Fitting a nanobody to a nucleoside 2-deoxyribosyltransferase

A polar protein surface is an awkward place to bind, because every group a binder buries must give up its water and find a new partner. This site on a Bacteroidota nucleoside 2-deoxyribosyltransferase posed that problem, with acids, amides and lysines surrounding a short, partly hydrophobic strand.

The target sequence: MKAYISISYQKRRSLNTAITAIMTVLEEHQIESLVFVDQHKFEPEQEQEMMQAALASLDQCDILIAETSHKGIGIGIEAGYAKAKQKPVVYLRHKESEHSTTLSGVSDYAVIYKSADDLQQQLHNVVKEILLQPVAVASNS

The starting nanobody: QVQLVESGGGLVQAEGSLRLSCLVSGDDFEYGNLGWYRQAPGKQREFVARINFNDRPEYADSVRGRFTISKDNSKKTLYLQMGSLQPEDTAVYYCRLLRSGEYWGQGTQVTVSS

Predicted complex (target, then binder):
Amino acid sequence: MKAYISISYQKRRSLNTAITAIMTVLEEHQIESLVFVDQHKFEPEQEQEMMQAALASLDQCDILIAETSHKGIGIGIEAGYAKAKQKPVVYLRHKESEHSTTLSGVSDYAVIYKSADDLQQQLHNVVKEILLQPVAVASNS
Amino acid sequence: QVQLVESGGGLVQAEGSLRLSCLVSGDDFEYGNLGWYRQAPGKQREFVARINFNDRPEYADSVRGRFTISKDNSKKTLYLQMGSLQPEDTAVYYCRLLRSGEYWGQGTQVTVSS
């Protein structure tokens, strides 16, 4: 199982603590993580190639985690694409960051965190719930 | 300090209806994953219904079409409307909140007489 971590390219460095926390939780659940902005380098002129590569990478993932503490149009496009492909979408942000009605509205789960430890606790519970999908565990069959 | 308090249980005849309520204290209600579980004597606790923060419900097959889960963010209250009740629905019903931790109420008894 593989998770796409969608974040602001421009603010990636300020999010290192949050991304590390996310990747720690995913590793504990044996889920491979992909941080697209960390693995690819594109010039401004390569916007078509960049988005094609991002969506192709997302096609290979099962979950999208949208770190929206710093908003970006790219995060919205990727979350909308994941939702259209019926992949679980996690809306994730710092408690004091600006709320995104658009990202929240397409998401299936939310992690509004106040610290790296709180992020890990909440995301751990969300991942457990995702792994228990699909139809309720109450089926006796 | 998250606390969940269930109410609305009681004795009802088969084919009757009940509405359960779960009042949640604390700040975890709005974006939490909320649900109802039940436990009959001598059985394991089982899933009944859940609702995500965007109001998307899911139901156990045994209750689909008979039970309706809902919530009211302004009142911090989760509901379970139970219709067409049968004796096998007899159980203690528990409210569950999942967000920063996993929190459970103390339960409310539902007894369905034949």

Residues are numbered sequentially along each chain, not by an antibody scheme. Every structure and effect described here was computed, and none was measured. Each variant was built from the current lead, initially the starting nanobody, and compared with it.

1. The first mutation was N52→W in the binder's CDR2, where asparagine only grazed the target's D108. With tryptophan in place, predicted binding fell. The variant had no reliable pose, perhaps because the large indole ring could not fit this polar spot.

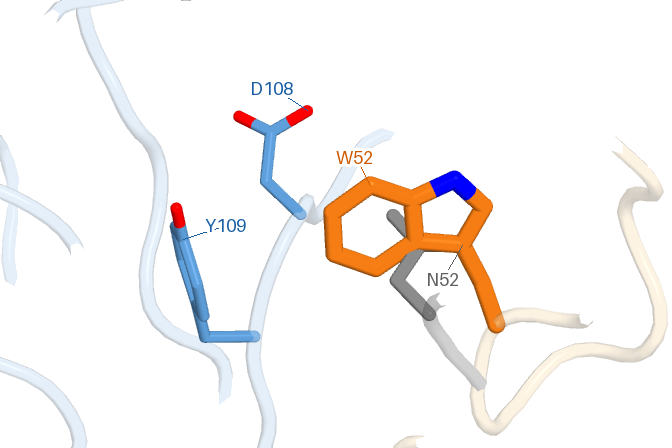
N52→W near the target's D108 and Y109, with the old side chain gray, the new one orange and target residues blue. These views use one predicted model apiece and draw its polar contacts as dashes; the discussion ignores those that don't recur across predictions.

2. Y31→S changed a CDR1 tyrosine that hydrogen-bonded to the target's H99 and rested against H99, A110 and I112. The outcome for modelled engagement was a loss. No dependable placement emerged. Serine kept a hydroxyl but probably lacked the reach and surface to cover that patch.

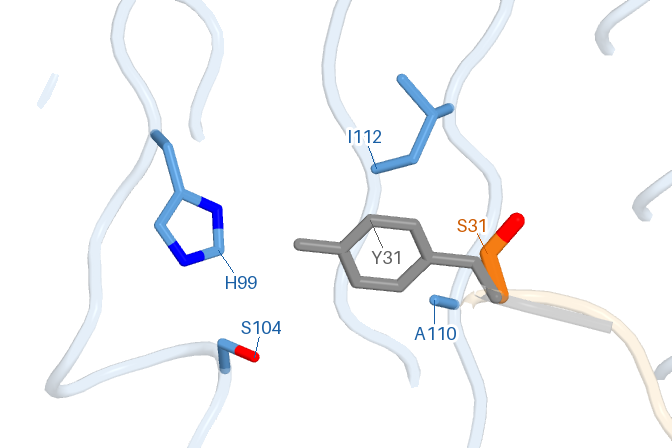
Y31→S laid onto the earlier pose, with target residues H99, S104, A110 and I112.

3. R50→G removed a CDR2 side chain that formed a salt bridge with the target's E129. Once it was made, the binder was expected to grip more loosely than the current lead. Its position became uncertain, plausibly because glycine both erased the charge pair and loosened the backbone.

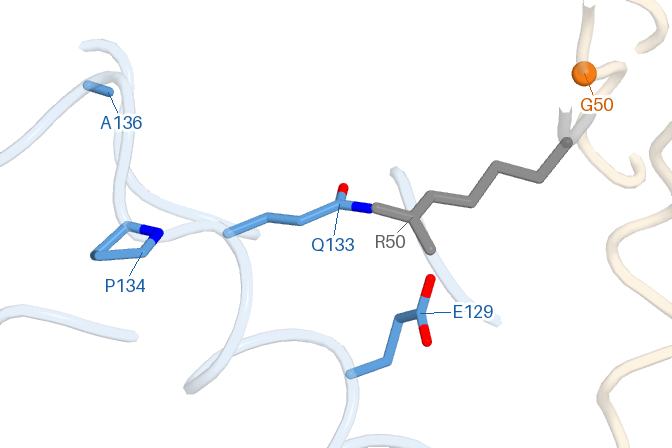
R50→G beside the target's E129, Q133 and P134.

4. R96→N, in CDR3, replaced the other arginine paired with the target's E129. The mutation impaired predicted binding, and no convincing complex formed in the model. A short, neutral amide was presumably a poor substitute for a long cation facing a carboxylate.

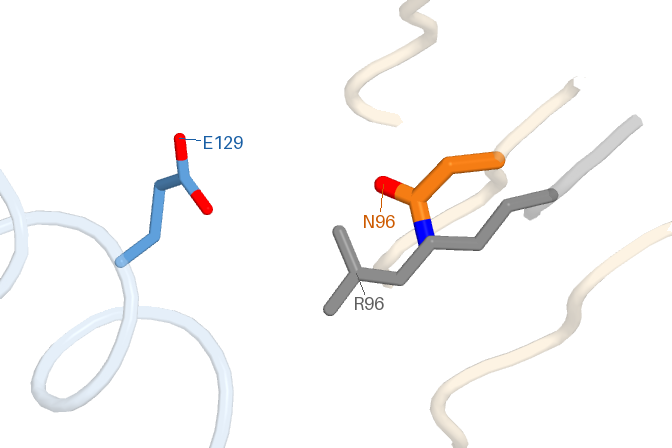
R96→N and the target's E129.

5. F53→L altered a CDR2 ring that lay along the target's S107, D108, Y109 and A110. With leucine there, computed binding dropped. The binder found no clear pose, suggesting that this version of the interface relied on the ring's broad face.

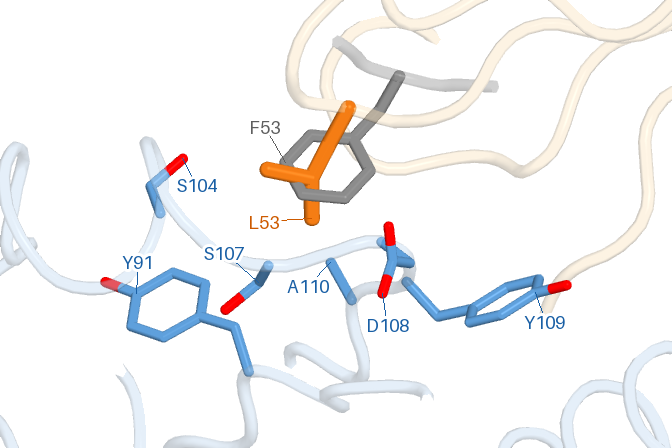
F53→L with the target's Y91, S104 and S107 through A110.

6. Y31→R returned to the tyrosine covering the target's H99, A110 and I112. The predicted result for engagement was a loss, again without a trustworthy pose. Since both a small and a long polar replacement had fared worse, the aromatic ring itself seemed to matter.

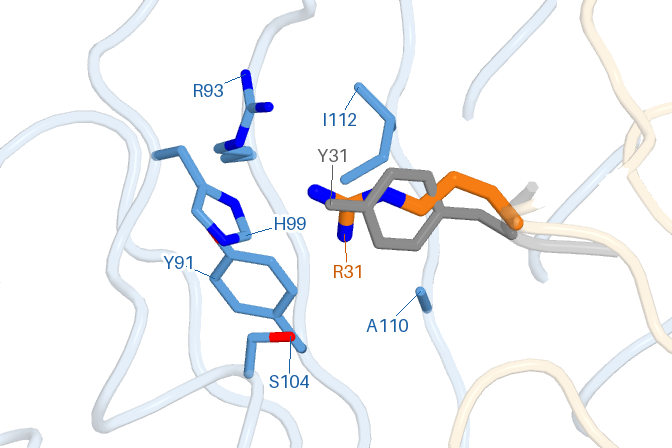
Y31→R overlaid on the earlier pose, among the target's Y91, R93, H99, A110 and I112.

7. S100→R lengthened a CDR3 residue that only brushed the target's D118, Q121, Q122 and N125. The variant was predicted to hold on more tightly, and it became the current lead. Arginine lay against D118, Q121 and Q122 and formed a salt bridge with D118, likely supplying the reach and charge that serine lacked.

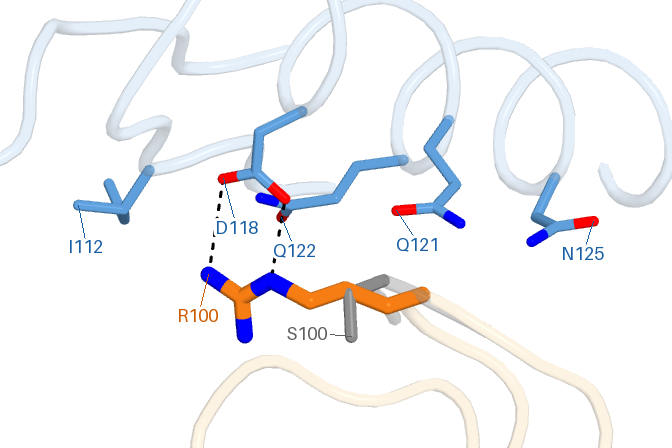
S100→R alongside the target's D118, Q121, Q122 and N125.

8. F53→L was tried with R100 now present, again replacing the ring that covered the target's S107 through A110. In this binder it severely impaired modelled binding and left no credible pose. The added salt bridge apparently could not make up for losing the ring.

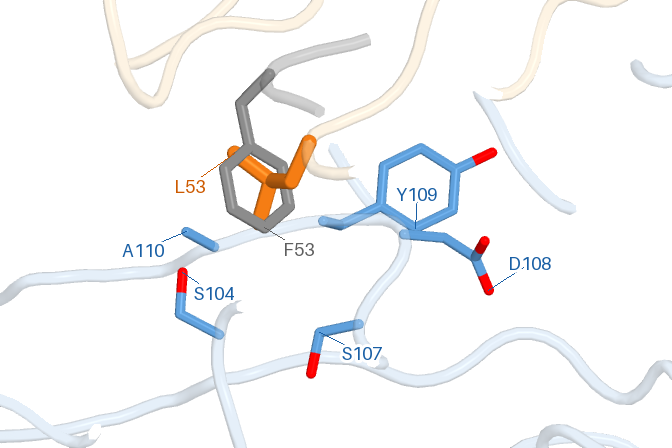
F53→L against the target's S104 and S107 through A110.

9. N54→E replaced a CDR2 asparagine that hydrogen-bonded to the backbone of the target's S104 and S107. With glutamate in place, predicted binding fell sharply, and the binder could not be placed reliably. Glutamate cannot donate hydrogen bonds as an amide does, which may have mattered in this arrangement.

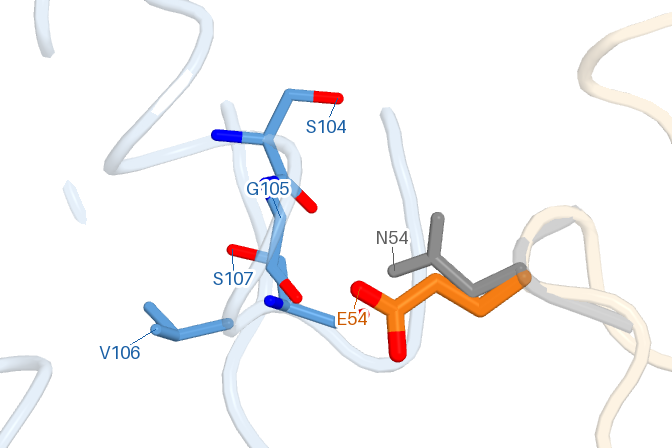
N54→E superimposed on the earlier pose, beside the target's S104 through S107.

10. L98→V shortened a CDR3 side chain that leaned on the target's N125 and E129. The outcome was an improvement in computed engagement, so V98 joined R100 in the current lead. Valine kept the N125 contact, while the binder's F47 and R50 gained contact with the target's P134. The smaller residue may have let the surfaces settle together.

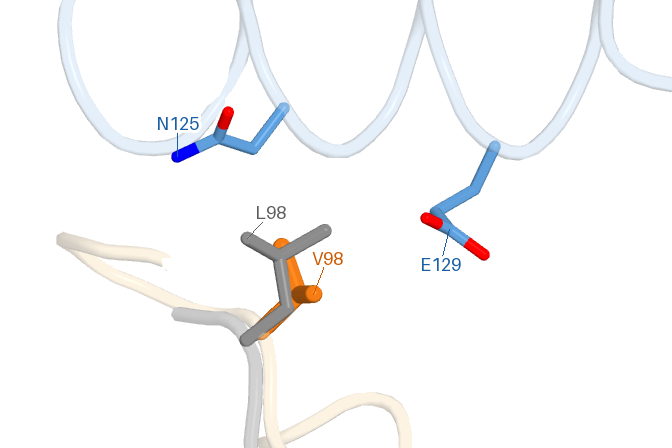
L98→V next to the target's N125 and E129.

11. N54→E and E58→T were made together in CDR2. N54 had bonded to the backbone of the target's S104 and S107, while E58 hardly reached P134. This variant was expected to grip more tightly than the current lead, and both mutations were kept. E54 hydrogen-bonded to and rested on the target's S104, whereas T58 had no lasting contact. The binder's F53 gained Y91 and S104 as neighbors, R50 traded its E129 salt bridge for a hydrogen bond to Q133, and the P134 contacts disappeared. Neither mutation could take sole credit, and the reversal from variant 9 might have reflected T58, V98 or both.

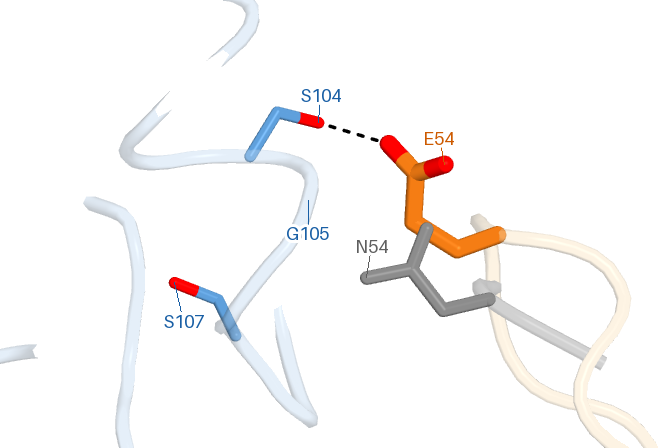
N54→E with the target's S104, G105 and S107.

12. R100→S restored the original serine, replacing an arginine that paired with the target's D118 and lay against Q121 and Q122. The reversion greatly weakened predicted binding. Only the backbone hydrogen bonds from this position to Q121 and N125 survived, and the pose shifted. The binder's N33, Y37 and F47 gained contacts while Y31, N52 and F53 each lost one, suggesting that the arginine had been an anchor.

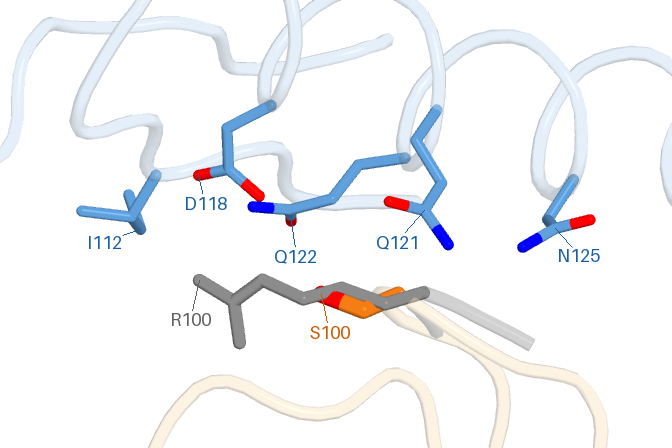
R100→S near the target's I112, D118, Q121, Q122 and N125.

13. R99→Y changed a CDR3 arginine that hydrogen-bonded to the target's I112 backbone and to Q122, with its own backbone bonded to N125. With tyrosine in place, modelled binding fell steeply and no firm pose remained. A rigid ring with one hydroxyl probably could not bridge strand and helix as the flexible arginine had.

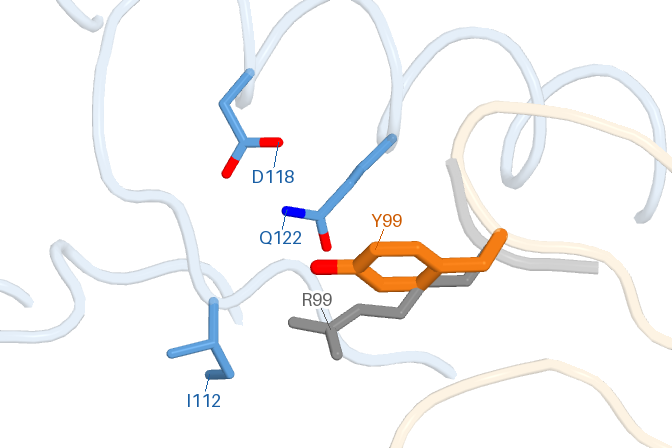
R99→Y laid onto the earlier pose, with the target's I112, D118 and Q122.

14. R100→K kept a positive charge at the position that paired with the target's D118 and touched Q121 and Q122. The outcome for predicted engagement was a large loss. Lysine still touched Q122 and kept a backbone bond to N125, but it lost D118 and Q121 and sat near the target's positively charged K114. Charge alone seemed insufficient without arginine's longer reach and flat guanidinium group.

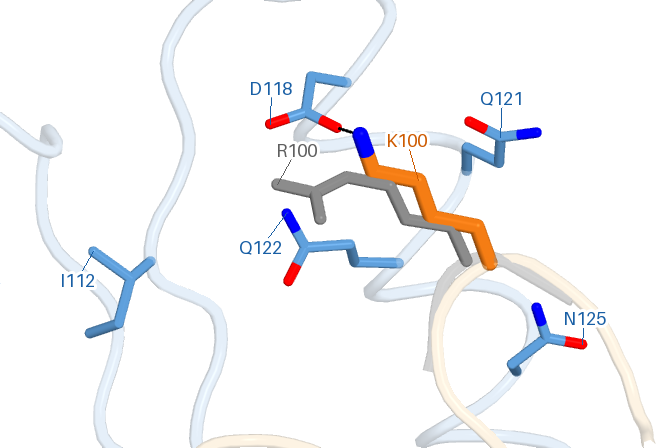
R100→K among the target's I112, D118, Q121, Q122 and N125.

15. F53→L was made in the current lead, where the ring touched the target's Y91, S104 and S107 through A110. The binder was predicted to grip more tightly, and the mutation was carried forward. The pose shifted and leucine settled on the target's A110 and I112, a good chemical match. The binder's N33 bonded to the A110 backbone, Y37 bonded to E129 and F47 met Q133, while R56 moved away from the like charge of K83. Y31 lost its contact with A110, and N52 its bond to D108. The mutations adopted since variant 8 may have made this fit accessible, although the new N33, Y37 and F47 contacts could not explain the gain alone, having also appeared in variant 12.

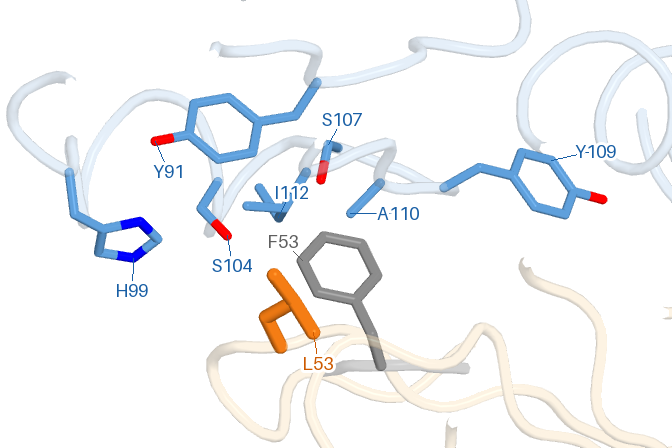
F53→L with the target's Y91, H99, S104, Y109, A110 and I112.

16. N33→Y enlarged a CDR1 residue that rested on the target's Y109 and hydrogen-bonded to the A110 backbone. The mutation badly impaired computed binding, leaving the pose unresolved. Tyrosine likely crowded the strand and gave up the amide's backbone bond.

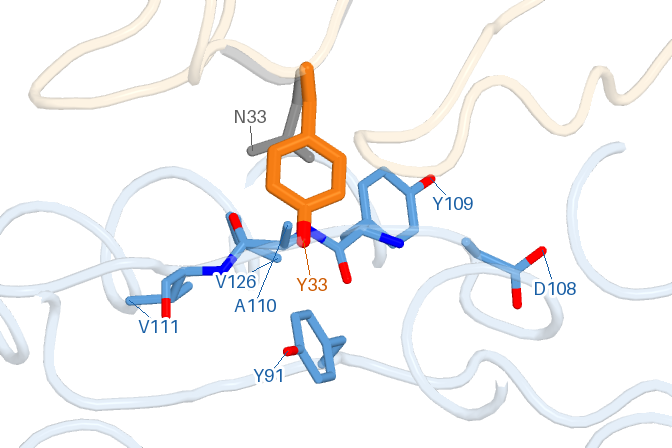
N33→Y overlaid on the earlier pose, near the target's Y91, D108, Y109, A110 and V126.

The best design overall was variant 15, carrying F53→L, N54→E, E58→T, L98→V and S100→R. It was predicted to bind far better than the starting nanobody, with a confidently modelled interface.

Its sequence: QVQLVESGGGLVQAEGSLRLSCLVSGDDFEYGNLGWYRQAPGKQREFVARINLEDRPTYADSVRGRFTISKDNSKKTLYLQMGSLQPEDTAVYYCRLVRRGEYWGQGTQVTVSS

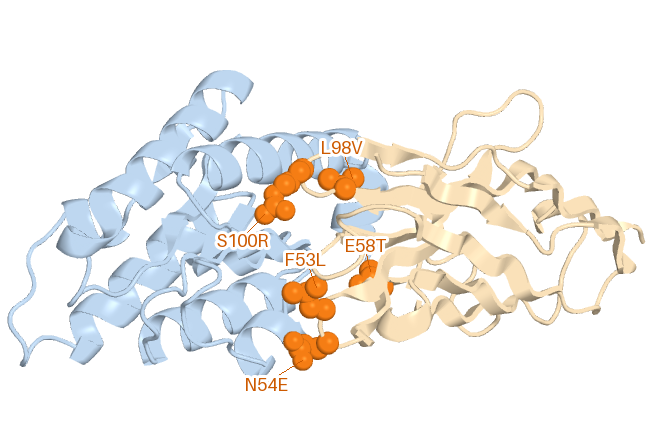
The final complex, with the target pale blue, the binder pale orange and side chains that differ from the start shown as orange spheres.

Along the target's helix, the predictions favor arginines at binder positions 96, 99 and 100, reaching E129, Q122 with the I112 backbone, and D118, respectively. They also favor a compact valine at 98 against N125, V126 and E129. In the final model, the binder's Y37 also bonded to E129 and its E102 paired with K128, though neither position was varied.

Around the target's strand, the predictions favor an aromatic residue at binder position 31 over I112, small amides at 33 and 52 for backbone hydrogen bonds, and an arginine at 50, which ended up paired with D108. Position 53 suits a hydrophobic side chain and 54 a hydrogen-bonding one near S104, but leucine and glutamate there were favored only alongside other mutations. The changes to avoid are bulky rings at 33, 52 or 99, loss of the ring at 31, and shorter replacements for the interface arginines, even lysine at 100.